# Editing a minibinder against a flavobacterial FMN reductase-like protein

The starting design is a 63-residue minibinder aimed at an NADPH-dependent FMN reductase-like domain-containing protein from Flavobacteriaceae. Nothing here is measured: all structures and outcomes are computed predictions.

Target sequence: MKVLIFNGTLNKSNDTSQEIANYLKEYLLQLGATSVIFNLSEYDIPFFEEDFSEVPDSVTKMLQVFKEYDRHIWLSPLYHGGMVGAMKNCLDWLILSSKDENPYLTHKIIAFICWGYGANASTGIDSLRNIVATLRAWALPYSVPIAREYLYEEDRFSIIYEEKFQRISELLLRSQITIA

Starting binder: SPLAKLKVKDLKAGDRVEVYKADEDGKSTGELVASVKILADMDKRTFAVPNEDDYYYVAVKKS

In silico complex, binder last:
Amino acid sequence: MKVLIFNGTLNKSNDTSQEIANYLKEYLLQLGATSVIFNLSEYDIPFFEEDFSEVPDSVTKMLQVFKEYDRHIWLSPLYHGGMVGAMKNCLDWLILSSKDENPYLTHKIIAFICWGYGANASTGIDSLRNIVATLRAWALPYSVPIAREYLYEEDRFSIIYEEKFQRISELLLRSQITIA
Amino acid sequence: SPLAKLKVKDLKAGDRVEVYKADEDGKSTGELVASVKILADMDKRTFAVPNEDDYYYVAVKKS
Repeated sequence: MKVLIFNGTLNKSNDTSQEIANYLKEYLLQLGATSVIFNLSEYDIPFFEEDFSEVPDSVTKMLQVFKEYDRHIWLSPLYHGGMVGAMKNCLDWLILSSKDENPYLTHKIIAFICWGYGANASTGIDSLRNIVATLRAWALPYSVPIAREYLYEEDRFSIIYEEKFQRISELLLRSQITIA
Repeated sequence: SPLAKLKVKDLKAGDRVEVYKADEDGKSTGELVASVKILADMDKRTFAVPNEDDYYYVAVKKS
């Protein structure tokens, strides 16, 4: 079973999302699943333009990866009630698949982890759920909104968030959709 | 401090650490606070749980 871990921030250093992605990859491997971390910062995804003349190579590669994996975990810091803008820009390019047999992210199961300060990360989770519905994906009911100030104990995740990372991984792998 | 610290020793990959609320004698009440699988061998690890002026009991289930 294969999982895409989408790290939706452009921050290349000291990245909470990268540390979470690495933890999830290790735990998924112990559950017998393989995973790939898609670091948005490693791709030069151009600003989305509907009137494009040719598809950039970075966009073609993103489309291939996102559609290859039936289960995703999306990671985003909270910015102004939602995902980081570069992540939304990346997702806008999915319109190129609008004529595919399975457009956008049809039949994918997607789990969300959003981190911020205080109690506000739940708003980011709500925004992500709305977006993936328009992309025809199924949102995992369980999500992890993070209050960053409680995330770490010294150099490790606090047991509460570590438990949630393990639980969201387990629930994602056990999830199935049946289309009658 | 919003977090209370619990030290656990002699952990192996595959062990499960379960944290329960405890009474003032240190006996588990059965109320589970957290449960995590240990990913790597370690001689000791400090766990952090919400600090709610409770007593805690830690169980380690060996793999």

The binder's third strand runs along the target helix bearing Ile159, Glu162, Glu163 and Gln166, and the following loop meets a second helix at Tyr23, Glu26, Tyr27 and Gln30. Its fourth strand reaches the target loop spanning Glu153 to Phe157. Replacements are always in the binder, and the residues they contact belong to the target. Each candidate is made from, and compared with, the best design so far, called the parent sequence.

## Candidate 1

The replacements are Ala34→Val + Ser35→Val + Leu39→Ile + Arg45→Ile. In the parent, Ala34 touches Ile159, Ser35's backbone hydrogen-bonds to Glu163, and Leu39 rests against Tyr23, Glu26, Tyr27 and Gln30. Arg45 forms a salt bridge with Glu162 and a hydrogen bond to the Phe157 backbone, despite lying against the like-charged Arg156.

The candidate ranks lower, with no reliable placement on the target. Isoleucine cannot reproduce arginine's polar bonds, though any of the changes could contribute.

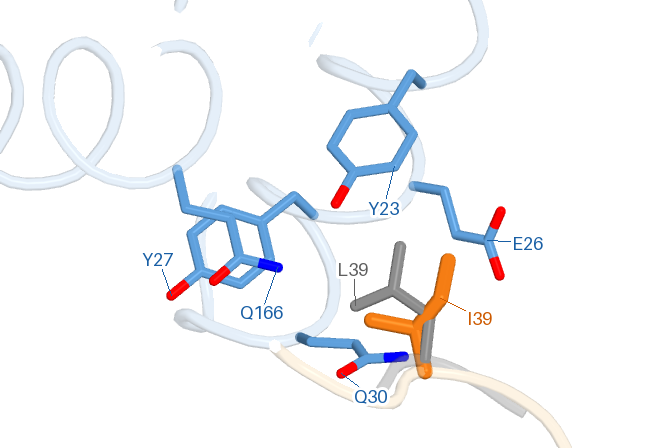
Leu39→Ile overlaid on the parent pose near Tyr23, Glu26, Tyr27 and Gln30, with the old side chain gray, the new one orange and target residues blue. Dashes in these pictures mark polar contacts in a single prediction; the text goes by what most predictions agree on, which may be fewer bonds.

## Candidate 2

Next is Lys37→Ile + Leu39→Thr + Met42→Asp + Phe47→Val. Lys37, in strand 3, leans on Tyr27 and makes a backbone hydrogen bond to Gln166. Leu39 covers the neighboring helix surface, Met42 touches Arg156, and Phe47 meets Ile159.

The set is predicted to be harmful, and its docking is uncertain. Smaller side chains at 39, 42 and 47 may give up too much nonpolar contact.

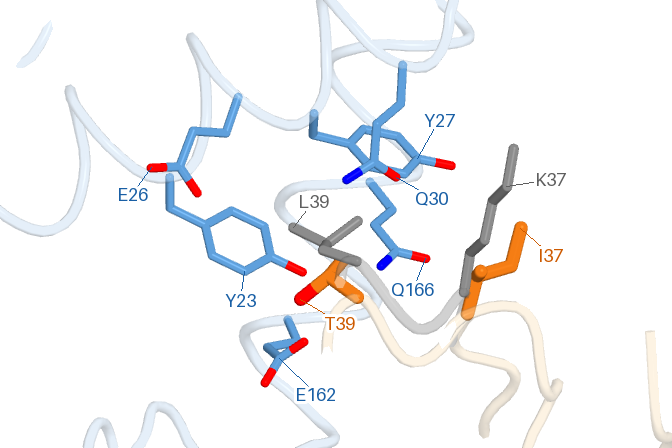
Leu39→Thr and Lys37→Ile beside Tyr23, Tyr27, Gln30 and Gln166.

## Candidate 3

Ala34→Asp alters a small strand 3 residue next to Ile159.

It is predicted to be severely damaging, and no dependable pose emerges. A carboxylate probably suits neither the nonpolar Ile159 nor the nearby acidic Glu163.

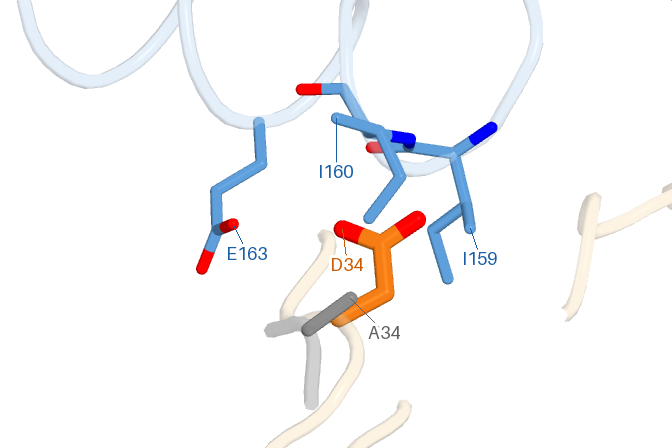
Ala34→Asp overlaid on the parent pose near Ile159, Ile160 and Glu163.

## Candidate 4

Val36→Gln changes the strand 3 side chain nestled among Ile159, Glu162 and Glu163.

This ranks far lower and cannot be placed with confidence. Glutamine may be too long and polar for a spot so close to the helix.

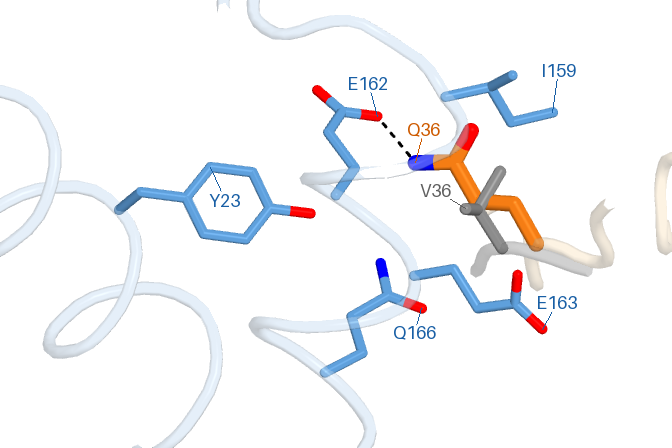
Val36→Gln beside Ile159, Glu162, Glu163 and Gln166.

## Candidate 5

This candidate carries Val33→Ser + Ser35→Leu + Thr46→Ser + Phe47→His. Val33 grazes Ile160 and Glu163, and Thr46 brushes Glu153. Ser35 bonds to Glu163 through its backbone, while Phe47 lies against Ile159.

It underperforms heavily in silico, with an unresolved binding mode. A polar histidine facing Ile159 is one possible cause.

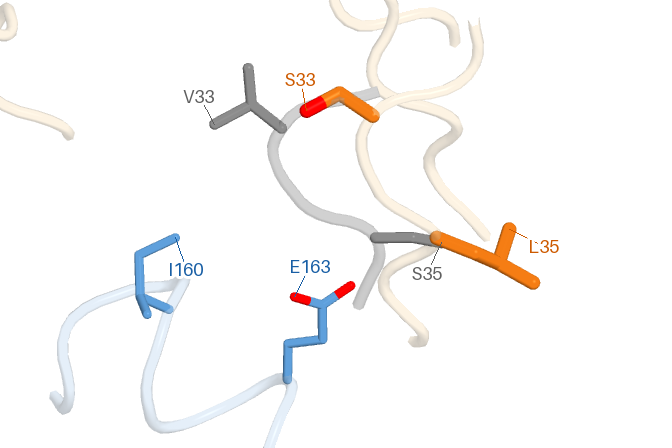
Ser35→Leu and Val33→Ser overlaid on the parent pose near Ile160 and Glu163.

## Candidate 6

Phe47→Tyr adds a hydroxyl to the strand 4 ring that contacts Ile159.

The change is predicted to be harmful, leaving the pose in doubt. The hydroxyl may crowd the site or become buried without a partner.

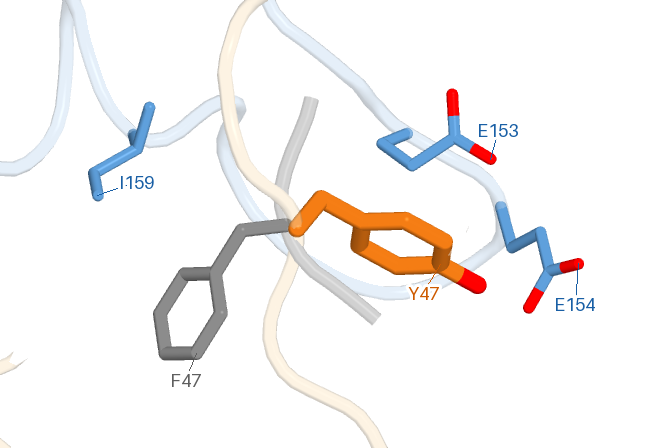
Phe47→Tyr overlaid on the parent pose near Glu153, Glu154 and Ile159.

## Candidate 7

Ala34→Gly + Ser35→Asn + Arg45→Lys + Phe47→Met involves two contacts with Ile159, the residue bonded to Glu163 and the arginine linking Phe157 with Glu162.

The result ranks much lower and lacks a trustworthy pose. Lysine keeps the charge but may not bridge both partners, and glycine could loosen the strand.

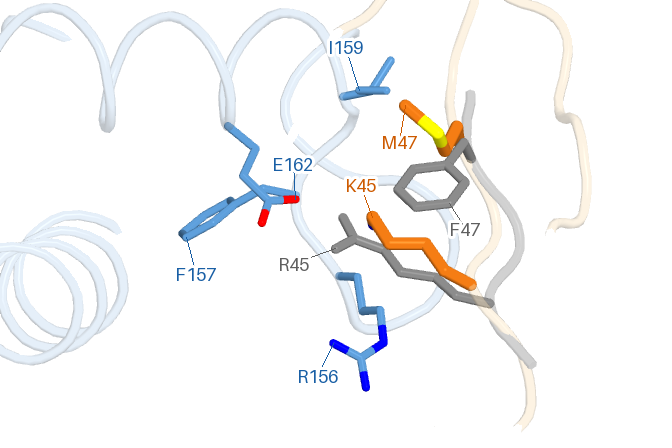
Arg45→Lys and Phe47→Met overlaid on the parent pose near Arg156, Phe157, Ile159 and Glu162.

## Candidate 8

Here the replacements are Pro2→Met + Lys37→Gln + Ile38→Tyr + Arg45→Phe. Pro2 has no lasting contact, Lys37 meets Tyr27 and Gln166, Ile38 skims Gln30, and Arg45 pairs with Glu162.

Together they are predicted to be very damaging, and no clear arrangement appears. Phenylalanine cannot form the salt bridge, which may be part of the cost.

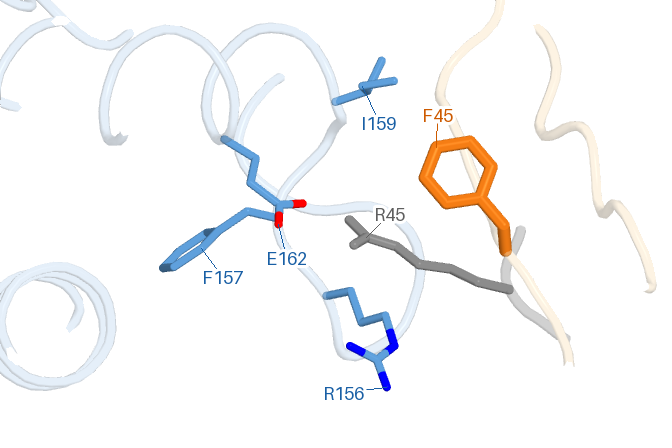
Arg45→Phe overlaid on the parent pose near Arg156, Phe157, Ile159 and Glu162.

## Candidate 9

Phe47→Leu puts an aliphatic side chain in place of the ring against Ile159.

It is predicted to be tolerated, ranking about level, and the parent stays. Leu47 still touches Ile159. Thr46 gains a hydrogen bond to Glu154, while Leu39 loses its packing against Gln30. Position 47 seems to need nonpolar bulk more than aromaticity.

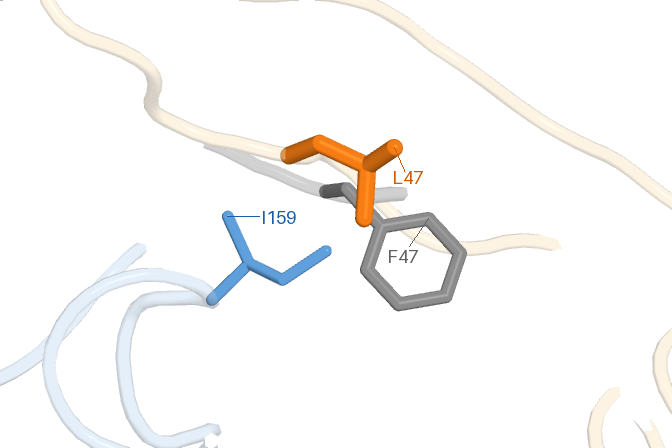
Phe47→Leu beside Ile159.

## Candidate 10

Lys37→Ile is tried alone, at the residue that lies on Tyr27 and bonds to Gln166 through its backbone.

It outperforms the parent by a wide margin in silico and is carried forward. Ile37 keeps both contacts, although Leu39 no longer packs against Gln30. The contacts alone do not explain the gain. Plausibly, a β-branched, nonpolar residue steadies the strand and suits the tyrosine ring better than flexible lysine. Candidate 2's decline therefore probably stems from its other replacements.

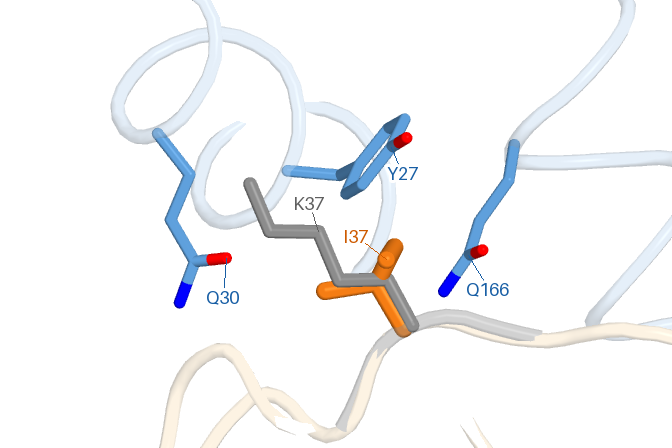
Lys37→Ile beside Tyr27, Gln30 and Gln166.

## Candidate 11

Leu3→Lys adds a charge in strand 1, where leucine only brushes Glu153.

The candidate ranks lower. Lys3 finds no stable partner here, although Lys5 gains a salt bridge with Glu154. These contacts leave the decline unexplained.

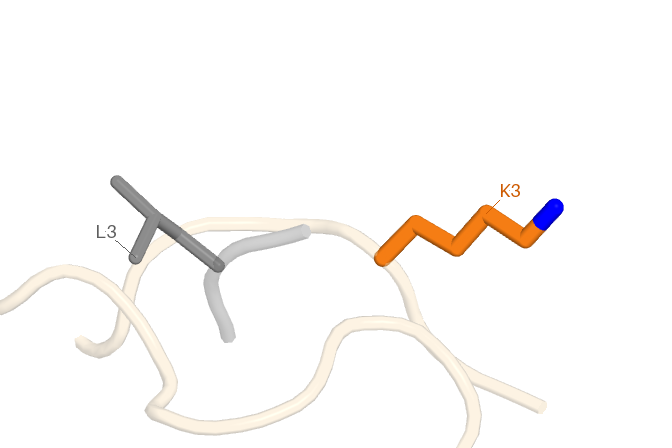
Leu3→Lys with the parent overlaid on the new pose, and no target residue near enough to draw.

## Candidate 12

The set is Lys12→Glu + Ser35→Thr + Arg45→Phe + Ala48→Asn. Lys12 has no regular contact, Ser35 bonds to Glu163, Arg45 holds Phe157 and Glu162, and Ala48 touches Glu153 and shares a backbone hydrogen bond with Ile159.

It is predicted to be highly harmful, and its position on the target is unsettled. Losing Arg45 is again a suspect, though not an isolated one.

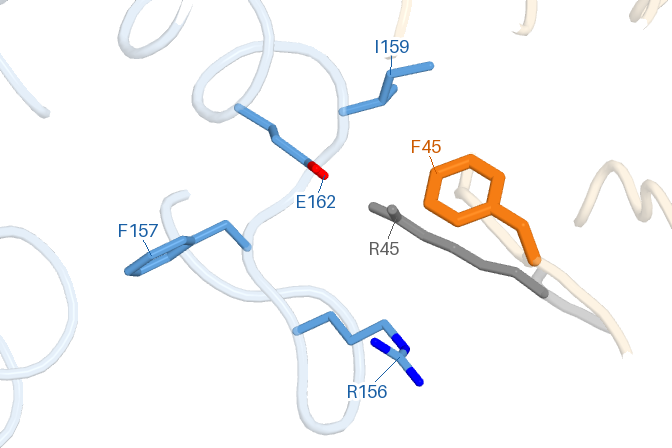
Arg45→Phe overlaid on the parent pose beside Arg156, Phe157, Ile159 and Glu162.

## Candidate 13

In Arg16→Lys + Val19→Ile + Val36→Ala + Asp53→Asn, positions 16 and 53 make no consistent contact. Val19, in strand 2, just reaches Ile159, and Val36 sits among Ile159, Glu162 and Glu163.

The combination is predicted to be advantageous and becomes the parent sequence. Ile19 now presses against Ile159, while Ala36 retains Ile159 and Glu162 but releases Glu163. Ser35 adds another hydrogen bond to Glu163, and Ile37 now packs against Gln166. A smaller residue at 36 may let the strand settle closer as isoleucine fills space nearby, but the credit cannot be divided.

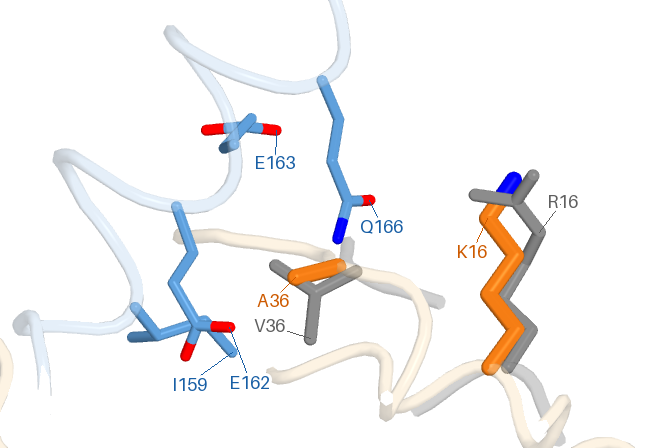
Val36→Ala and Arg16→Lys, with target residues Ile159, Glu162, Glu163 and Gln166.

## Candidate 14

Leu3→Lys + Ser28→Asn + Tyr55→Asp changes the light contact with Glu153 and two loop residues without steady target partners.

This ranks higher and is adopted as the parent. Lys3 now forms a salt bridge with Glu153, a natural match for this acidic loop. Because the same replacement ranks lower alone in candidate 11, any benefit appears to depend on the surrounding sequence.

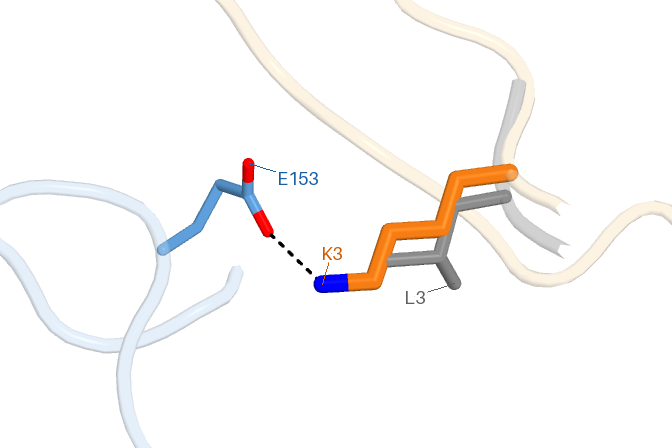
Leu3→Lys beside Glu153.

## Candidate 15

Ser1→Ala + Ala36→Pro + Leu39→Met follows. Ser1 grazes Tyr150 and Ala36 by now touches only Ile159. Leu39 lies against Tyr23, Glu26 and Tyr27, with a backbone hydrogen bond to Gln30.

The candidate underperforms sharply in silico. Ala1 contacts Tyr150 and Pro36 meets Ile159 and Glu163. Met39 keeps the packing but loses the Gln30 bond, and Ile37 slips off Tyr27. Proline, which lacks a backbone NH, may distort strand 3.

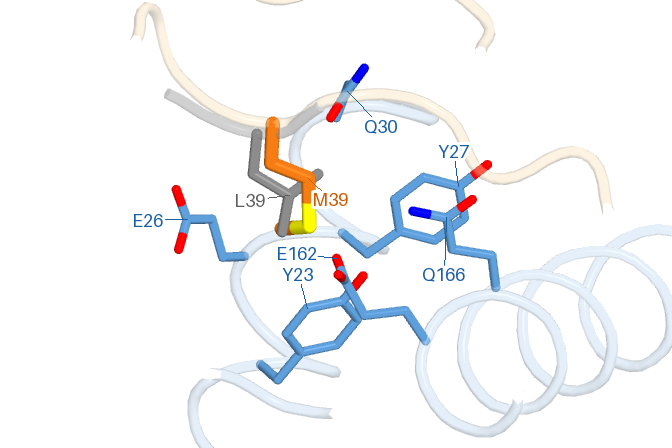
Leu39→Met beside Tyr23, Glu26, Tyr27 and Gln30.

## Candidate 16

Ala34→Val + Ser35→Asn + Arg45→Gln + Phe47→Leu replaces two neighbors of Ile159, the serine bonded to Glu163 and the arginine paired with Glu162.

A steep drop in rank follows, with no convincing pose. Leu47 is predicted to be harmless in an earlier parent, so suspicion falls on the other three.

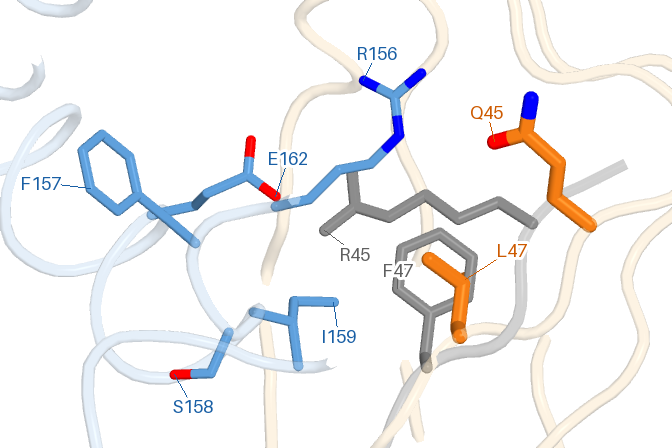
Arg45→Gln and Phe47→Leu overlaid on the parent pose near Arg156, Phe157, Ile159 and Glu162.

## Candidate 17

The replacements are Val17→Arg + Ser35→Lys + Met42→Glu + Pro50→Val. Val17 lightly touches Ile159, Ser35 bonds to Glu163, Met42 rests on Arg156, and Pro50 lies against Ile160.

They are predicted to be strongly damaging, and the complex is poorly defined. Arginine near Ile159 could disturb the nonpolar cluster, though the cause is not isolated.

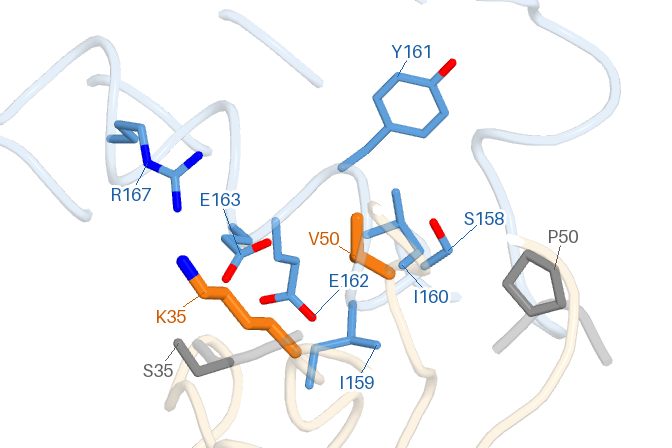
Ser35→Lys and Pro50→Val overlaid on the parent pose near Ile159, Ile160, Glu163 and Arg167.

## The resulting design

Candidate 14 is the best overall, ranking far above the start with a confidently predicted interface. It carries Leu3→Lys + Arg16→Lys + Val19→Ile + Ser28→Asn + Val36→Ala + Lys37→Ile + Asp53→Asn + Tyr55→Asp.

Final binder: SPKAKLKVKDLKAGDKVEIYKADEDGKNTGELVASAIILADMDKRTFAVPNENDDYYVAVKKS

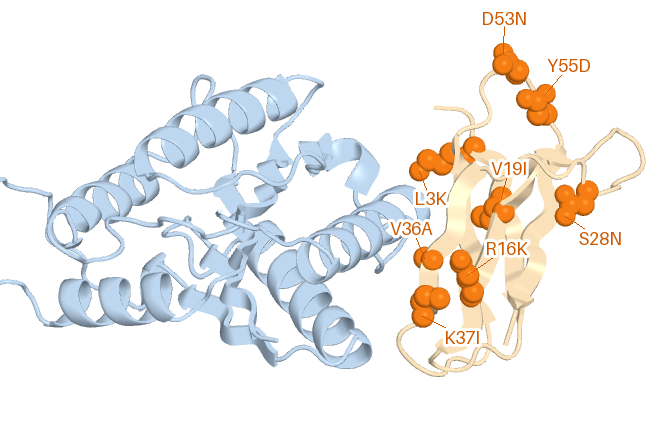
The final complex, with the target pale blue, the binder pale orange and side chains that differ from the start as orange spheres.

## What this target wants

The predictions favor a nonpolar cluster around target Ile159, with small residues at binder positions 34 and 36, isoleucine at 19, and phenylalanine or leucine at 47. Binder Ile37, the only single replacement to rank higher, and Leu39 cover target Tyr27 and its neighbors, while their backbones bond to Gln166 and Gln30. Binder Met42, Ala48 and Pro50 add packing against target Arg156, Glu153 and Ile160, respectively.

The favored polar contacts join binder Ser35 to target Glu163, Arg45 to Glu162 and the Phe157 backbone, and Lys5 and, depending on context, Lys3 to Glu153. Every candidate that replaces Ser35 or Arg45 ranks lower, although neither is changed alone.

The predictions argue against charged or polar groups facing target Ile159, specifically binder Asp34, Gln36 and Tyr47, and less certainly against proline in strand 3.